How does a small protein get a grip on a surface where greasy side chains sit among charged ones? Covering a nonpolar group releases water, but covering a charge costs energy unless a suitable partner replaces that water. Our target, a single-stranded DNA-binding protein from an unclassified Pseudomonas, poses this problem across several strands and loops.

Here is the target: MQTRPLKIVFEIHDTKIHERSGISAQQKPWKIREQDAWVTIGEAPYPQRTRVHLQEGQPAYAAGKYQLVEDSFFIGKFESFMVSPRLEPLAIGKPQAVAS

Here is the starting binder, a helical protein of 94 residues: GGGSISEESRRAITRAFGNLEDIALDYIKAVVNNSPRRKELSDALVRAFLEFVKAIVRAVPVDAEALKERFKRTPYYDVLDFIQEIYDLAMRAQ

The predicted pose of the binder on its target:
Amino acid sequence: MQTRPLKIVFEIHDTKIHERSGISAQQKPWKIREQDAWVTIGEAPYPQRTRVHLQEGQPAYAAGKYQLVEDSFFIGKFESFMVSPRLEPLAIGKPQAVAS
Amino acid sequence: GGGSISEESRRAITRAFGNLEDIALDYIKAVVNNSPRRKELSDALVRAFLEFVKAIVRAVPVDAEALKERFKRTPYYDVLDFIQEIYDLAMRAQ
């Protein structure tokens, strides 16, 4: 019997980092670093564009396929269940290396 | 003649905005960095937002429920722009 994990796949196609920044009314600088990503949820026929945010000091995600880590999830405003994607390479079973 | 807001009301709104903006910055940093304090800060953000709206409603004819609904759906990376927009709107209602 096959267990079915959540089918949520993120794809990164380029490594460009987009920055948004500003200075608050209290003169505190802020910066948010993002990459474009495309997410396929479940059996949806088409991926949808989204943003993934980089932690301070985190290098860009390389191009590839990714899955969410559990640390992506949190309780947000008005006790809503929220996600801020934090990604790891998709755990795809690889064939065991064989001599041939 | 349109309505104008008192200097007391302007100060109250500005004070609530400053507090809200401080908490919003902490919240955004917590979300981006996966801090375990994300829930605590989101609760503080909601309380500060409601105080901000309360201060505005006392002086400016705005639809408080519409503001709350927009805020509820505003993603964390847009919170600063959203609250600034509302503040600017309130300050122009002279």

All structures and binding effects here are computed estimates, which experiments would have to confirm. Each design mutates the running best, initially the starting binder, and is compared with it.

Binder L45, in helix 2, packs against target K77. True or false: L45D would cost some predicted binding? True, and a great deal. No reliable bound structure emerges. Aspartate might seem a natural partner for lysine, but it probably sacrifices needed nonpolar packing.

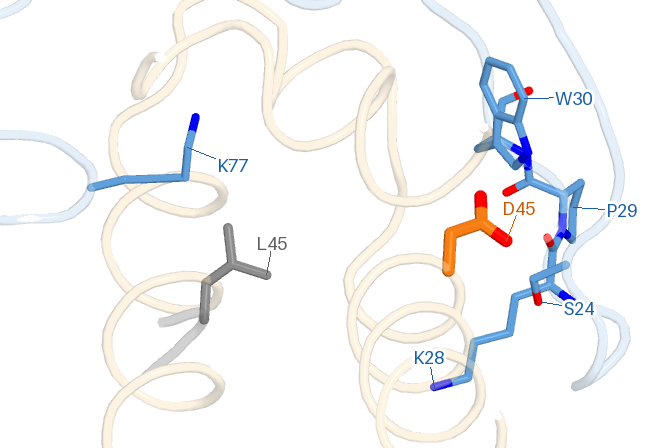
L45D laid onto the earlier design's pose near target W30 and K77, with the old side chain gray, the new one orange and target residues blue. The close-ups each come from a single predicted structure, whose polar contacts are dashed; the description keeps to bonds found in a majority of the models.

Does L45K, at the same contact with target K77, leave predicted binding unchanged? No, it falls steeply, again without a dependable pose. Both charges fare badly, suggesting that leucine's hydrophobicity matters, whether to the interface or to the binder's own fold.

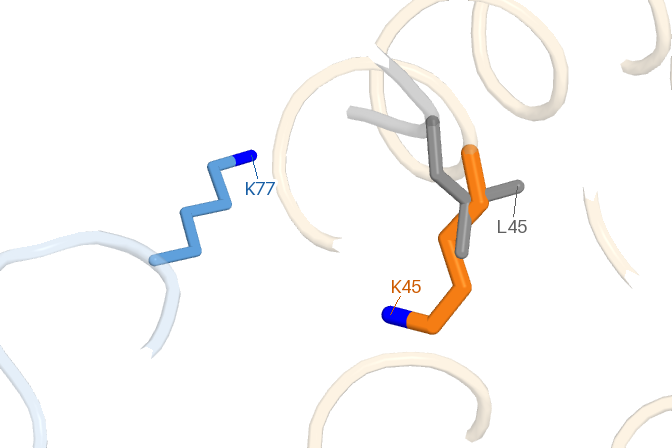
L45K beside target K77.

Binder K39, also in helix 2, rests on target I75. Is K39E worth synthesizing for tighter binding? Probably not; predicted binding is about the same. Glutamate keeps that packing and hydrogen-bonds to the I75 backbone, so the sign of the charge seems unimportant.

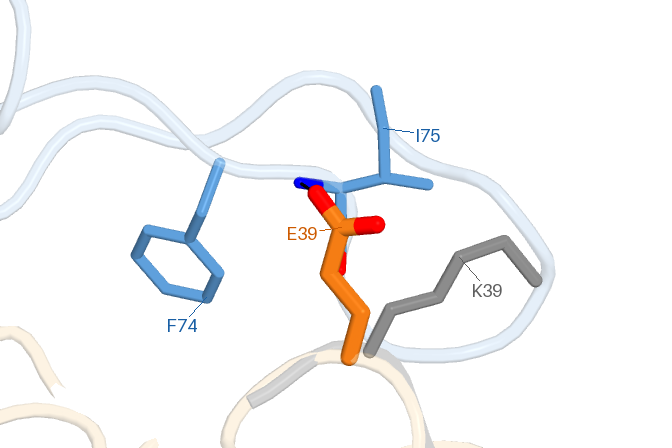
K39E with target F74 and I75.

In helix 3, binder F71 packs against target K77 and F78. Is F71S an upgrade or a downgrade? A predicted downgrade, with no convincing placement of the binder. Serine is presumably too small and polar to replace the ring.

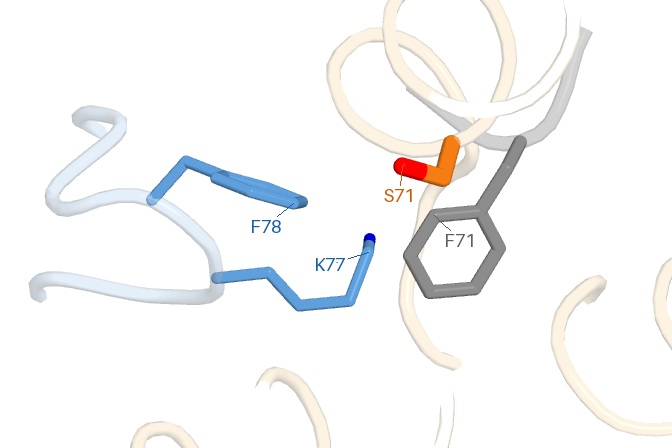
F71S with target K77 and F78.

Does F71E gain or lose affinity by putting an acid where that ring meets target K77 and F78? It is predicted to lose, and the pose is again uncertain. A possible salt bridge apparently cannot repay the loss of a broad nonpolar surface.

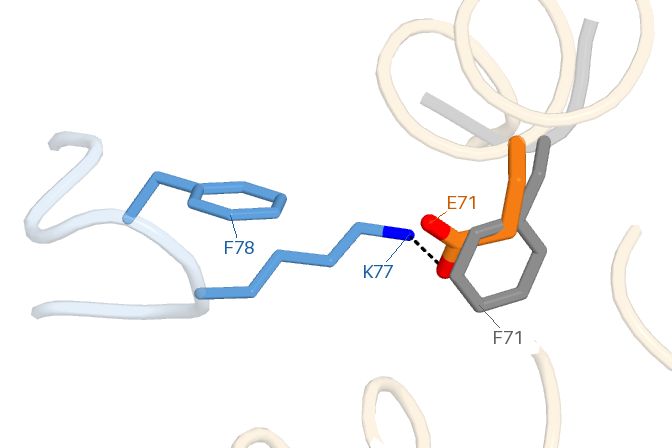
F71E with target K77 and F78.

Binder R38, in helix 2, packs on target F74 and makes both a salt bridge and a backbone hydrogen bond with target D71. Is complex formation favoured or disfavoured by R38W? Disfavoured, in the prediction. There is no trustworthy pose to inspect, but the bulky, rigid indole may fit poorly.

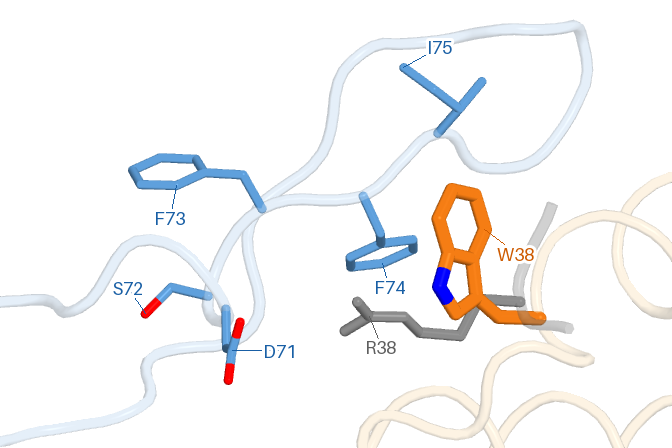
R38W beside the target stretch from D71 to I75.

In helix 1, binder E21 lies against target S24 and hydrogen-bonds to the backbone of target A25. True or false: E21V would weaken predicted binding? True. The model finds no secure pose, perhaps because valine's short side chain cannot make that hydrogen bond.

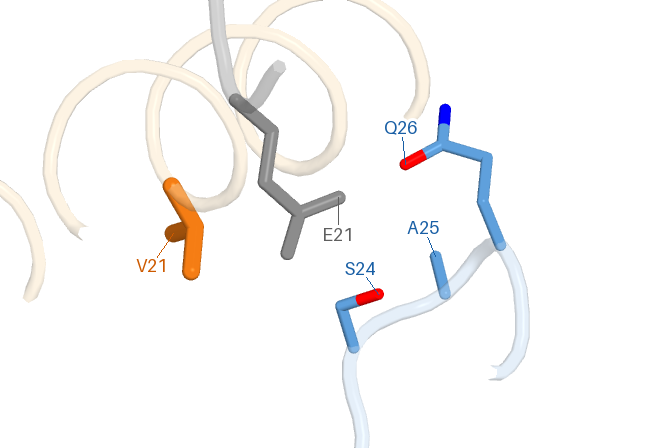
E21V with target S24, A25 and Q26.

Does E21Q, facing the same target S24 and A25, leave predicted binding unchanged? Yes, essentially. Glutamine preserves both contacts, which suggests that reach and hydrogen bonding count for more than negative charge.

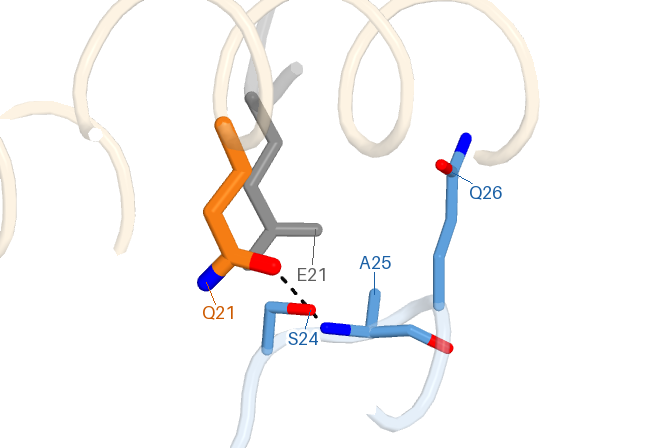
E21Q with target S24, A25 and Q26.

Return to binder K39 and its packing on target I75. Would K39R be worth making? Probably not, as predicted binding hardly moves. Arginine keeps the packing and adds a salt bridge to target E79, but such pairs often earn little when water competes for them.

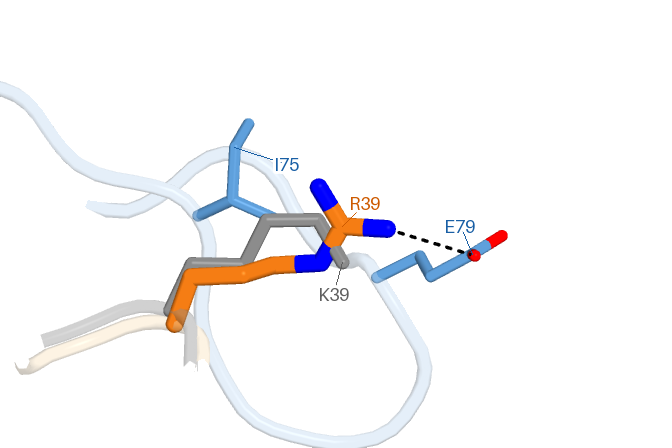
K39R with target I75 and E79.

Binder L25, in helix 1, packs on target W30. Is L25I an upgrade or a downgrade? A predicted upgrade, and it becomes the running best. Isoleucine touches target K28 as well as W30, and binder D22 also gains packing on that lysine. Moving the side chain's branch closer to the backbone seems to improve the fit.

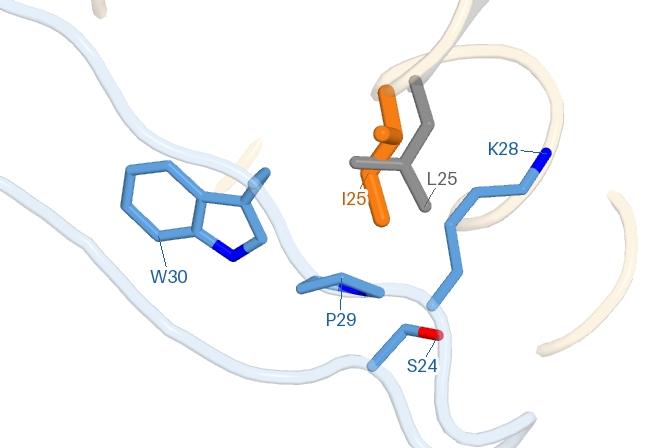
L25I with target K28, P29 and W30.

Binder R38 still bonds to target D71 and leans on target F74. Does R38I gain or lose affinity against the running best? It is predicted to gain, and is carried forward alongside L25I. Only the F74 contact survives at this position, and binder N34 loses hydrogen bonds too. Elsewhere, binder V32 now packs on target Q55, and the backbone of binder F71 bonds to target K77. Given tryptophan's result, compact nonpolar packing seems to suit this spot, with the salt bridge dispensable.

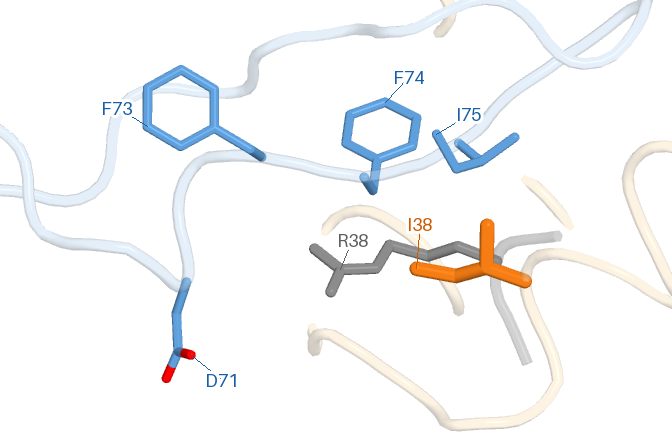
R38I with target D71, F74 and I75.

Binder Y27, in helix 1, only grazes target F74, G76 and K77. Is complex formation favoured or disfavoured by Y27F? Neither, by the calculation. Phenylalanine makes no lasting contact with the target, so the missing hydroxyl probably contributed little.

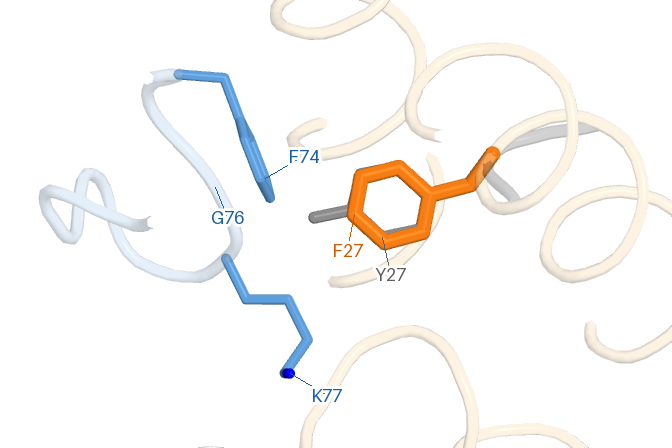
Y27F near target F74, G76 and K77.

Consider binder E21 again, against target S24 and the A25 backbone. True or false: E21R would cost predicted binding? True. Arginine bonds to the backbone of target I23 instead, and binder D22 loses its hold on target K28, including a salt bridge. The longer, positive side chain appears to disturb its neighbourhood.

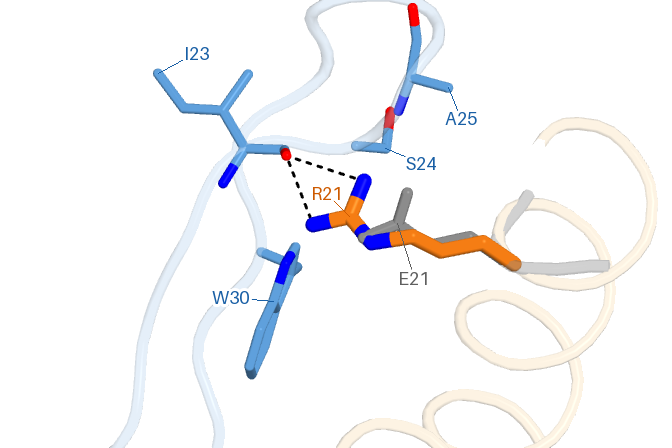
E21R with target I23, S24, A25 and W30.

In helix 4, binder D81 forms a salt bridge with target R20. Does D81L leave predicted binding unchanged? Yes, more or less. Leucine merely brushes the arginine, so this ion pair seems to add little net stability.

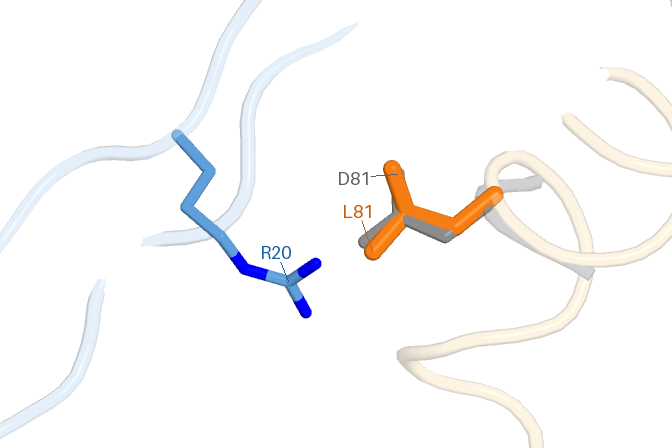
D81L beside target R20.

Binder K72, in helix 3, packs on target F78. Is K72V worth synthesizing? No, it is expected to bind worse. Valine still touches F78, so the contacts do not explain the loss. Its shorter reach or lower helix propensity could be responsible.

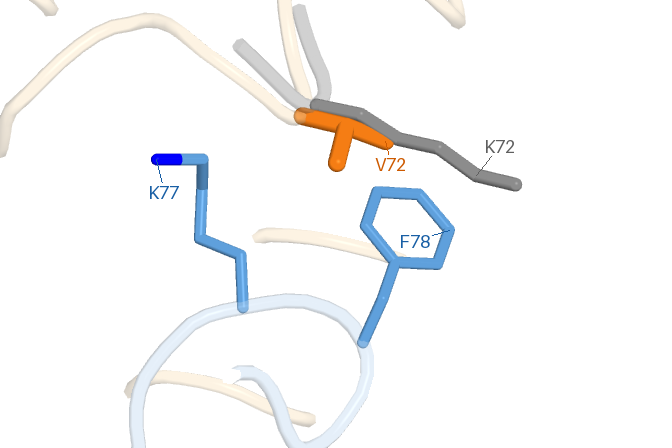
K72V with target K77 and F78.

Binder V32, in helix 1, packs on target Q55, while its backbone hydrogen-bonds to target R86. Is V32I an upgrade or a downgrade? An upgrade in the model, giving a new running best. The backbone bond stays, and the side chain now packs on the target's own I32 and H53. Binder Y76 also gains packing on H53, while binder D22 trades its salt bridge with target K28 for a hydrogen bond to target S24. The extra carbon plausibly fills space that valine cannot reach.

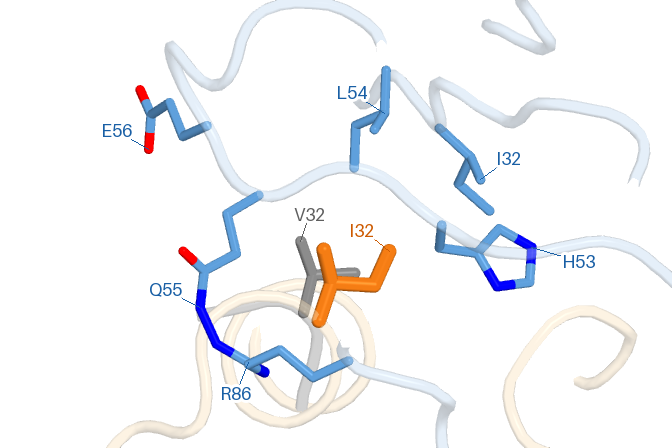
V32I with target I32, H53, Q55 and R86.

Binder Y76, in a loop, hydrogen-bonds to target H53 and S84 and packs on both, as well as on target F74. Does Y76F gain or lose affinity? Neither; predicted affinity is roughly conserved, and tyrosine stays. The hydrogen bonds vanish while packing on H53 and S84 remains, suggesting that the ring does most of the work.

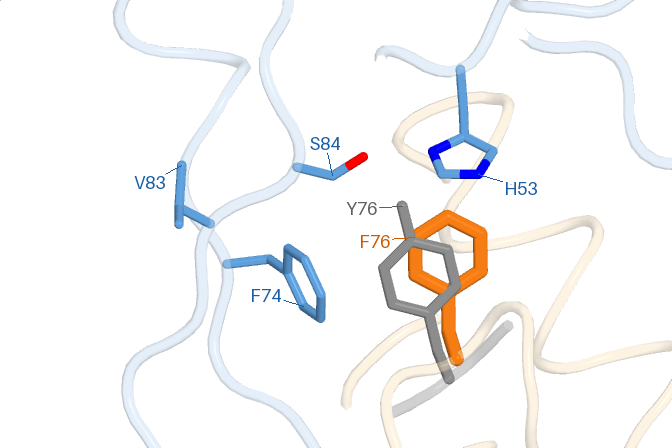
Y76F with target H53, F74 and S84.

Binder E21 retains its contacts with target S24 and A25 in this running best. Is complex formation now favoured or disfavoured by E21V? Strongly disfavoured, in the prediction. Valine scarcely reaches S24, the A25 hydrogen bond is gone, and binder I32 slips off target I32 and H53. As the earlier changes here suggested, this position seems to need a polar group of the right length.

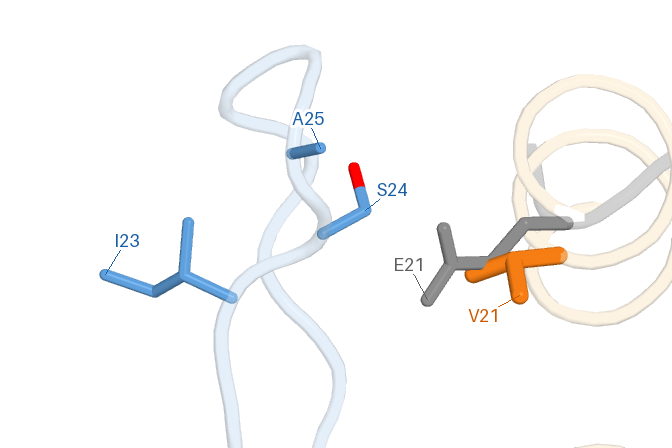
E21V with target I23, S24 and A25.

The best design overall carries L25I, R38I and V32I. It is predicted to bind far better than the starting binder, and its interface is modelled with confidence.

Here is its sequence: GGGSISEESRRAITRAFGNLEDIAIDYIKAVINNSPRIKELSDALVRAFLEFVKAIVRAVPVDAEALKERFKRTPYYDVLDFIQEIYDLAMRAQ

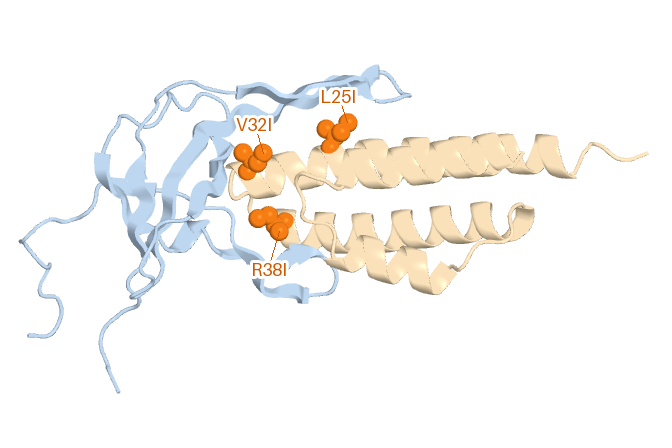
The final complex, with the target pale blue, the binder pale orange and side chains that differ from the start as orange spheres.

So what does this target want? The predictions favour compact, branched hydrophobic side chains: binder I25 against target K28 and W30, binder I32 against target I32 and H53, and binder I38 against target F74. They also favour keeping binder F71 and K72 on target F78, and leucine at binder position 45, although it makes no steady target contact in the final model. Binder position 21 does best with glutamate or glutamine, reaching the backbone of target A25, while position 76 accepts either tyrosine or phenylalanine. Salt bridges from binder positions 38, 39 and 81 appear optional.

On the binder, the predictions argue against either charge at 45, serine or glutamate at 71, tryptophan at 38, valine at 72, and valine or arginine at 21. What they reward is closely fitted nonpolar packing, with a polar side chain kept where the target's backbone offers it a partner.